# Nanobody mutations against a cupin type-2 domain-containing protein

The target is a cupin type-2 domain-containing protein: MQIDPRTPTTKNPPEQFTGDVWLDPIASPRDEGQRMIVAKVRFAPGARTAWHSHALGQTLHITQGVAWVQPRGQEKVEATAGQTLYCPPGEEHWHGATPDSFMEHIAMLDAADDPATTTTWLEHVNDEDYRAVLRPPG

Starting nanobody, numbered sequentially along the chain: QVQLVESGGGLVQAGGSLRLSCAASGYIPFLPYLAWFRRAPGKEREFVAAIRLSGSRTFYTDSVKGRFTISRDHAKNTVSLQMNSLRPEDTAVYYCATIFIFIDPFYWGQGTRVTVSA

Backbone model:
Amino acid sequence: MQIDPRTPTTKNPPEQFTGDVWLDPIASPRDEGQRMIVAKVRFAPGARTAWHSHALGQTLHITQGVAWVQPRGQEKVEATAGQTLYCPPGEEHWHGATPDSFMEHIAMLDAADDPATTTTWLEHVNDEDYRAVLRPPG
Amino acid sequence: QVQLVESGGGLVQAGGSLRLSCAASGYIPFLPYLAWFRRAPGKEREFVAAIRLSGSRTFYTDSVKGRFTISRDHAKNTVSLQMNSLRPEDTAVYYCATIFIFIDPFYWGQGTRVTVSA
Repeated sequence: MQIDPRTPTTKNPPEQFTGDVWLDPIASPRDEGQRMIVAKVRFAPGARTAWHSHALGQTLHITQGVAWVQPRGQEKVEATAGQTLYCPPGEEHWHGATPDSFMEHIAMLDAADDPATTTTWLEHVNDEDYRAVLRPPG
Repeated sequence: QVQLVESGGGLVQAGGSLRLSCAASGYIPFLPYLAWFRRAPGKEREFVAAIRLSGSRTFYTDSVKGRFTISRDHAKNTVSLQMNSLRPEDTAVYYCATIFIFIDPFYWGQGTRVTVSA
């Protein structure tokens, strides 16, 4: 058993994000057979990912604030702190903060054999799509 | 602090071979992949090859399959790229890198220049 040294927070690249987004690595594969990747990700108000997918899927656990999330071809939905989102393998989606507050989540996913498919990036989410109406309740 | 130091670049004639090496030092807590990228003059950086450290699986961009081999030495914490049957279009600065969640390098070195003459 070991305690890992702290690592610096990194700022995520603007090519794949709109607005300010920061990442803190938590876990990665260390021994044969392991695939687990875990990170804490923080979004400034209005910030969001580009559309993307993960070959082996992704689980997001919201720890602070309100997330906006949209699967391709579906309406945008909200998730709040304490909620967990599962994005199946290959599903295209985006997620981010609302315009009014920061959002933070834990991202949990598996390293693919092909590192280009661990995350496959697509187009940015423009402001019109970002501000589109949420799925109605009920 | 993480440092990645590449070596083994140089000038070689088409059809020749080079072996690049990358030494990693410092604490590197997020090494799901070690990889090689390259940047040709006037072009964007492109992915060349990767090795997943947990399981030693390898992956290559199509243009280098069968010619390049990525490997690692667990004891020395190094990764190598054996480049055979080199072509003028392989001319580039080659970078050693780590990959985390994204294909974009998480940490990367200063690069080593490879020039392949006709």

All structures and binding effects described here are computed, not measured.

## F30→I and Y33→M

I'd call F30→I with Y33→M neutral for predicted binding, so the starting design remains the template, the best design so far. In CDR1, isoleucine keeps the phenylalanine's contacts with target P25 and I26 but gives up T7 and A27. Y33 lies against target A111 and P115 and hydrogen-bonds to the A112 backbone, whereas methionine finds no steady partner. The contacts do not explain why that loss is tolerated.

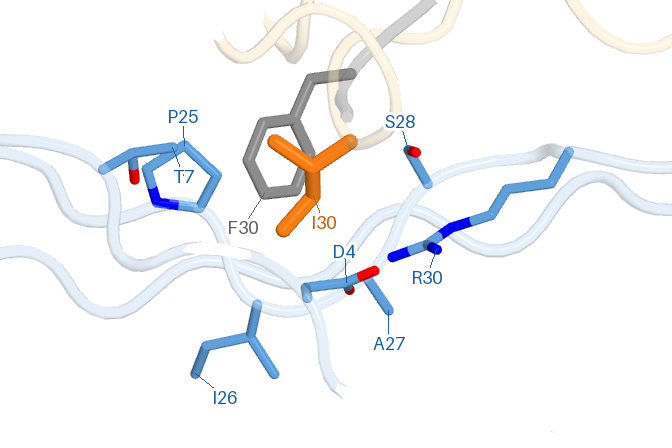
F30→I near target P25, I26 and S28, with the old side chain gray, the new one orange and target residues blue. Here and below, any dashes link polar atoms that lie close in one sampled model; the text goes by what most predictions agree on, which may be fewer bonds.

## Y27→M

The Y27→M change is predicted to be neutral for binding, and the template stays. This CDR1 tyrosine rests on target D4 and P5 and hydrogen-bonds to D4, while methionine only grazes P5 and R6. That hydrogen bond probably contributes little.

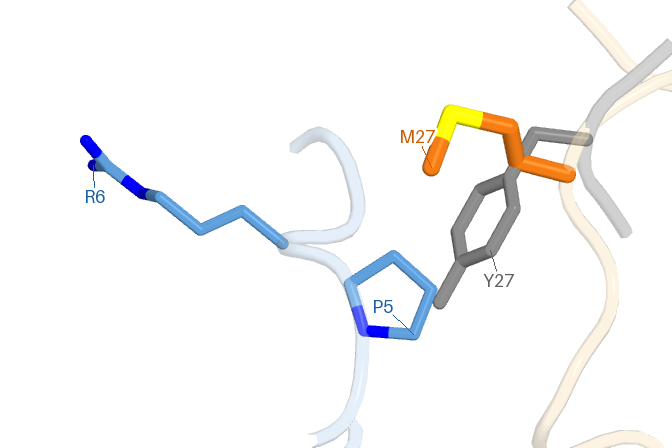
Y27→M beside target P5 and R6, with the old binder overlaid on the new pose.

## Y33→N and F59→W

For Y33→N with F59→W, the computed result is a large loss of binding relative to the template. Binder Y33 and F59, in CDR2, both touch target P115, and F59 also meets D114. The candidate has no reliable bound pose. Shrinking one side chain and enlarging the other may spoil the fit around the proline, but their effects cannot be separated.

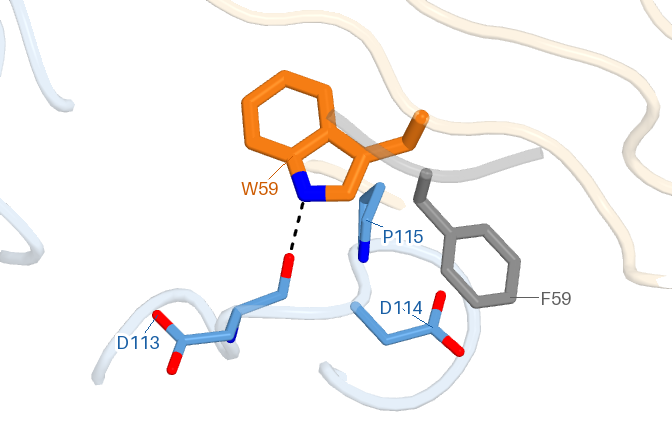
F59→W beside target D113, D114 and P115.

## R52→K

R52→K makes predicted binding weaker than the template's. This CDR2 arginine forms a salt bridge with target D113, despite lying near the positive R35. The lysine candidate cannot be placed with confidence. Since lysine keeps the charge, the site may need arginine's reach or its broad, hydrogen-bonding guanidinium group.

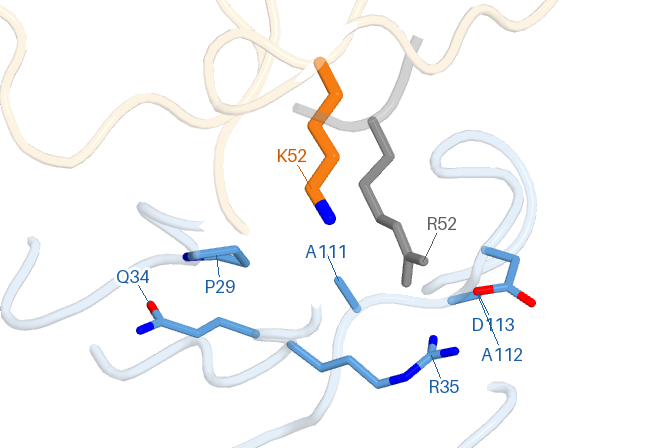
R52→K among target Q34, R35 and D113.

## Y33→L

If Y33→L is tested, it is expected to come out behind the template. Leucine lacks the ring and hydroxyl that tyrosine presents to target A111, A112 and P115, and no dependable pose shows what it does instead. Methionine is tolerated alongside F30→I, so the trouble may involve leucine's branched shape or its different CDR1 neighbors.

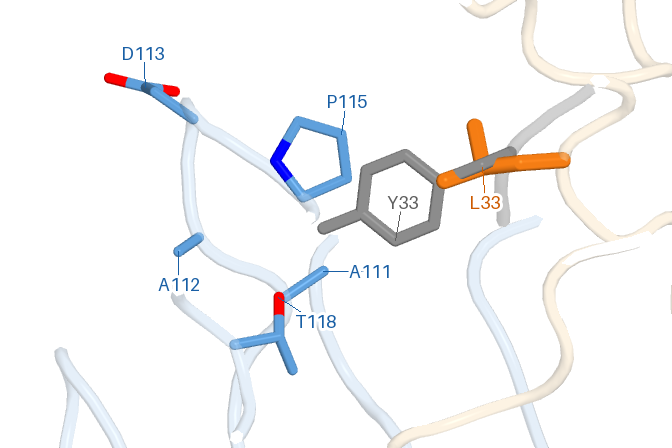
Y33→L near target A111, A112, P115 and T118.

## P29→L, I103→N and F106→N

Modelled engagement of the target strengthens with P29→L, I103→N and F106→N, and this candidate becomes the template. In CDR1, leucine gives up the proline's contacts with target T7 and S28. In CDR3, residue 103 shifts from target P115 and A116 to W121, and residue 106 lets go of target T10, L23 and P25.

Elsewhere, binder I101 gains a backbone hydrogen bond to target W121, and binder P32 reaches target I37. A better seating of the loops may outweigh the losses, though no single mutation can take the credit.

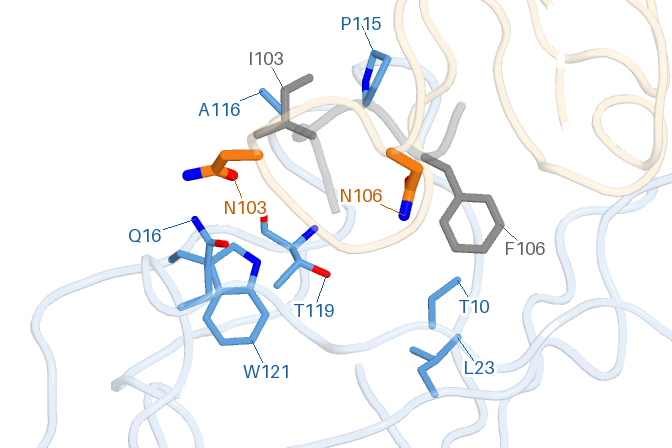
I103→N and F106→N with target T10, L23, P115 and W121.

## L53→N and N106→F

I'd call L53→N with N106→F a predicted winner for binding, and both enter the template. The restored phenylalanine touches target T10, where asparagine has no lasting contact. Binder residue 53, in CDR2, has no steady partner before or after, although nearby S54 and S56 gain hydrogen bonds to the target's P29 backbone and E32, respectively. The benefit could come from either loop.

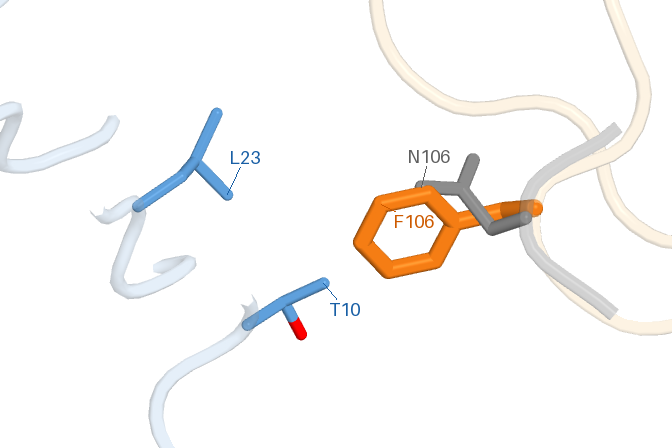
N106→F beside target T10 and L23.

## F30→R and G55→P

Together, F30→R and G55→P hurt predicted binding badly. Binder F30 spreads across target D4, T7, P25, I26 and A27. Arginine retains only D4, forming a salt bridge, and brings its charge near the target's own R30. Binder residue 55 merely brushes target E32 either way. Losing the largely nonpolar patch is a plausible cause, though proline may also constrain CDR2.

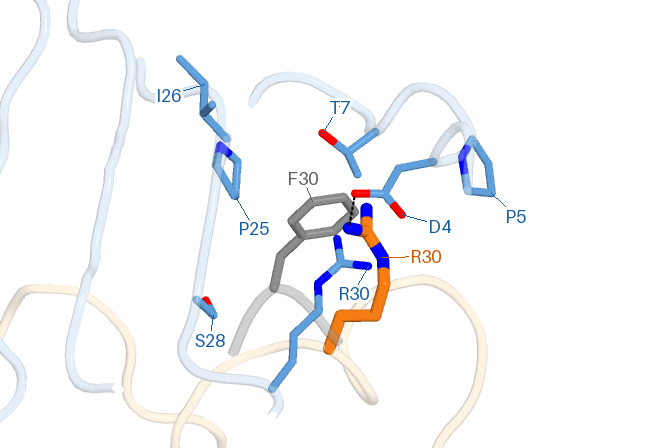
F30→R among target D4, P25, I26 and R30.

## Y33→L and N103→F

For Y33→L with N103→F, the predicted result is a large drop from the template. Leucine still touches target P115 but loses A111 and the tyrosine's hydrogen bonds to T118 and the A112 backbone. Phenylalanine adds target P115 to the asparagine's contact with A116, while binder F30 comes off target P25 and I26. Y33→L is unfavorable alone in the starting design, so it probably accounts for part of the drop.

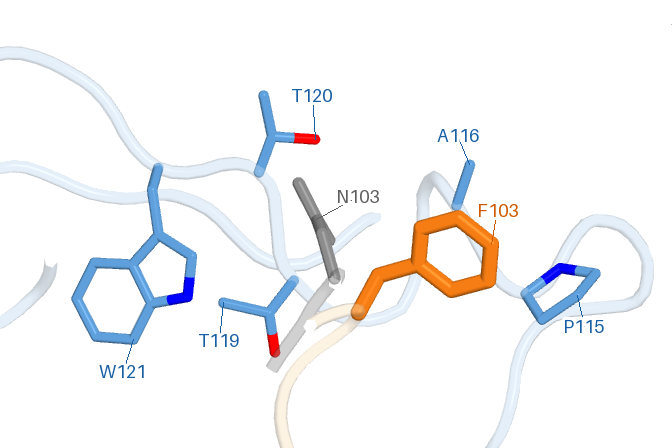
N103→F near target P115, A116 and W121.

## R52→K and N103→L

R52→K with N103→L makes computed binding weaker, and neither is kept. In this template, R52 hydrogen-bonds to the backbone of target Q34, which lysine hardly reaches. Leucine at 103 adds contact with target P115, but binder F30 loses target D4, T7 and P25. The result agrees with that for R52→K alone and leaves the leucine's own effect uncertain.

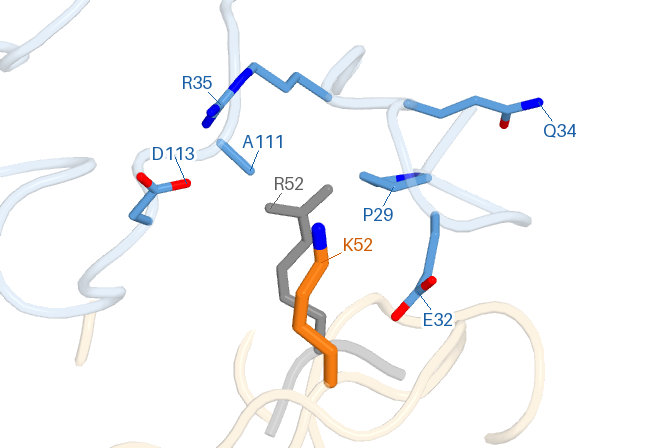
R52→K near target Q34, R35, A111 and D113.

## S54→G and G55→D

If S54→G with G55→D is tested, it is expected to come out ahead, so this candidate becomes the template. Glycine gives up the serine's hydrogen bond to the target P29 backbone and only skims the P29 to E32 loop. Aspartate at 55, like the glycine before it, grazes target E32.

The gains appear next door. Binder N53 now bonds to the target P29 backbone, and binder R52 trades the backbone of target Q34 for those of A111 and A112. Glycine's small size and flexibility may let CDR2 settle, though the mutations are not separated.

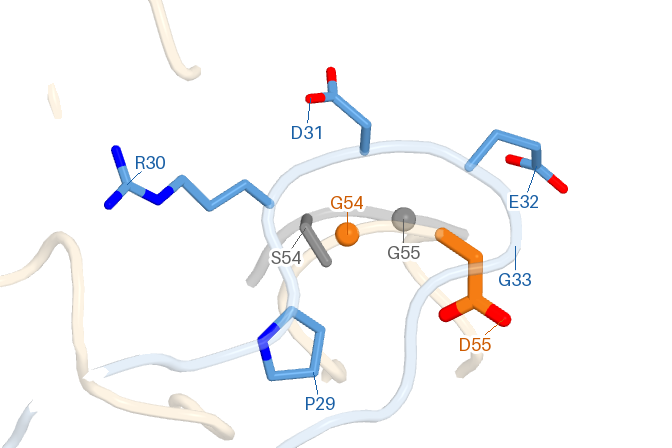
S54→G and G55→D along target P29, R30, D31 and E32.

## Y27→L

Predicted engagement of the target increases with Y27→L, which joins the template. Tyrosine here contacts target T7 and P25, while leucine sits against P5 and T7. Because methionine brings no gain in the starting design, leucine's compact, branched shape may matter more than hydrophobicity alone, although the templates differ.

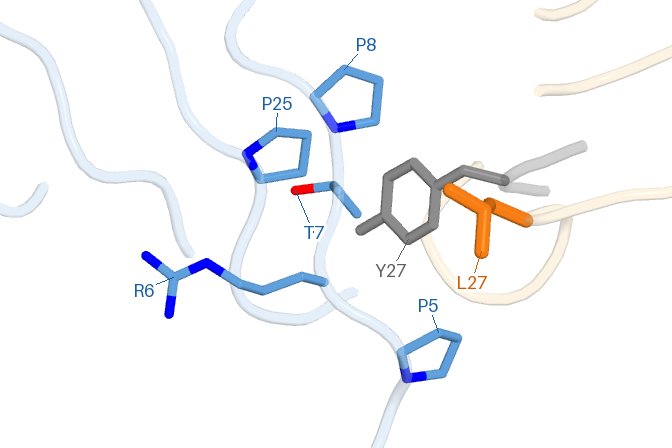
Y27→L among target P5, T7 and P25.

## F100→I

I'd call F100→I a loser for predicted binding, by a wide margin. This CDR3 phenylalanine covers L23 and I37, hydrophobic residues on the target's strands. The isoleucine candidate yields no trustworthy pose. A shorter, β-branched side chain probably cannot span that surface as the flat ring does.

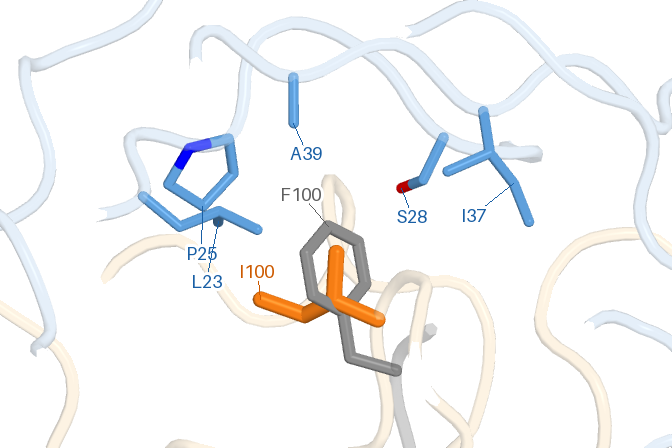
F100→I near target L23, P25, I37 and A39.

## L31→G and R52→A

The combined L31→G and R52→A change sharply hurts modelled binding. Alanine loses the arginine's salt bridge to target D113, its hydrogen bonds to the A111 and A112 backbones, and its packing against R35 and A111. In CDR1, glycine replaces a glancing contact with target S28 with a backbone hydrogen bond. Given the lysine results, removing R52 is the likelier cause.

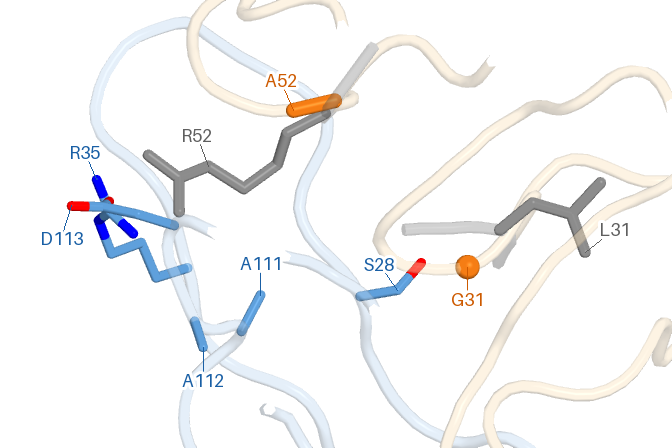
R52→A and L31→G with target S28, R35, A111, A112 and D113.

## D55→S, R57→G and D104→S

For D55→S, R57→G and D104→S, the computed result is parity with the template, which stays unchanged. Binder D55, now salt-bridged to target R35, gives way to a serine resting on target E32. Glycine at 57 removes a salt bridge to target D113, and serine at 104 removes a negative charge near target E15. Relief of that repulsion may offset the lost bridges, or all of these charges may matter little.

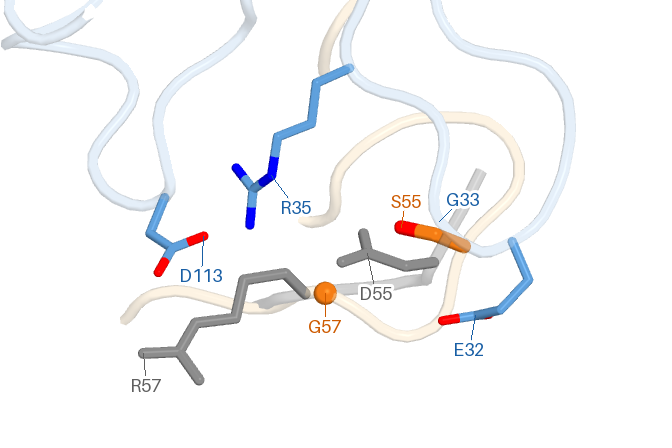
D55→S and R57→G near target E32, R35 and D113.

## G54→R

G54→R makes predicted binding much weaker. Where glycine lightly touches the target loop, arginine leans on D31 and hydrogen-bonds to the Q34 backbone, but puts positive charge near target R35. Binder P32 also loses target I37, and binder Y33 loses target A111. Bulk and repulsion probably cost more than the new contacts return.

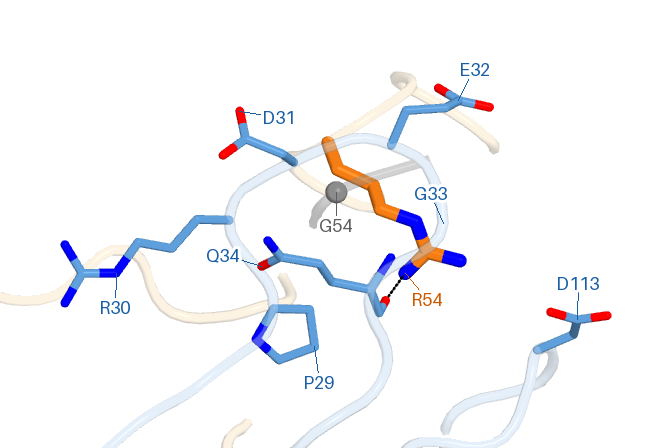
G54→R beside target D31, E32 and Q34.

## What the target wants from a binder

The best design is the template formed by the Y27→L candidate. It carries Y27→L, P29→L, L53→N, S54→G, G55→D and I103→N, and is predicted to bind far better than the start, with a confidently modelled interface.

Final sequence: QVQLVESGGGLVQAGGSLRLSCAASGLILFLPYLAWFRRAPGKEREFVAAIRNGDSRTFYTDSVKGRFTISRDHAKNTVSLQMNSLRPEDTAVYYCATIFIFNDPFYWGQGTRVTVSA

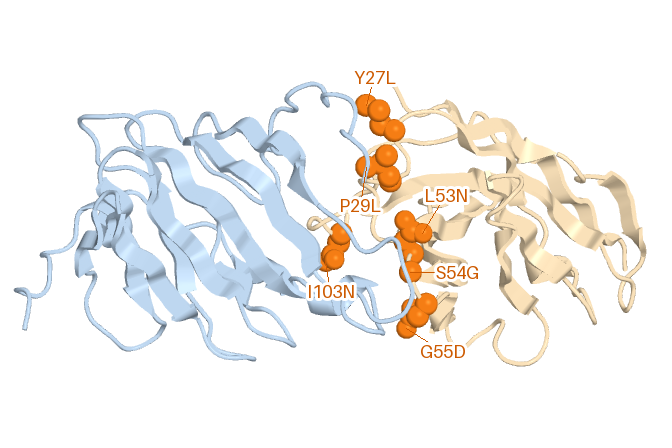
The final complex, with the target pale blue, the binder pale orange and side chains that differ from the start as orange spheres.

The predictions favor an aromatic ring at binder position 100, over target L23 and I37, and arginine at 52, facing target A111 to D113. They prefer tyrosine to leucine at 33, beside target P115, and leucine to tyrosine at 27, against target P5 and T7. Combined mutations give less direct support for a hydrophobic residue at binder position 30, glycine at 54 and asparagine at 53 and 103. Binder I101 and F102 also line the interface near target W121, but neither is varied.

The predictions argue against shortening binder R52, replacing F100 with isoleucine, or placing arginine at 54, and probably also at 30. They are more forgiving of the charges at binder positions 55, 57 and 104, which can be removed together with little computed effect.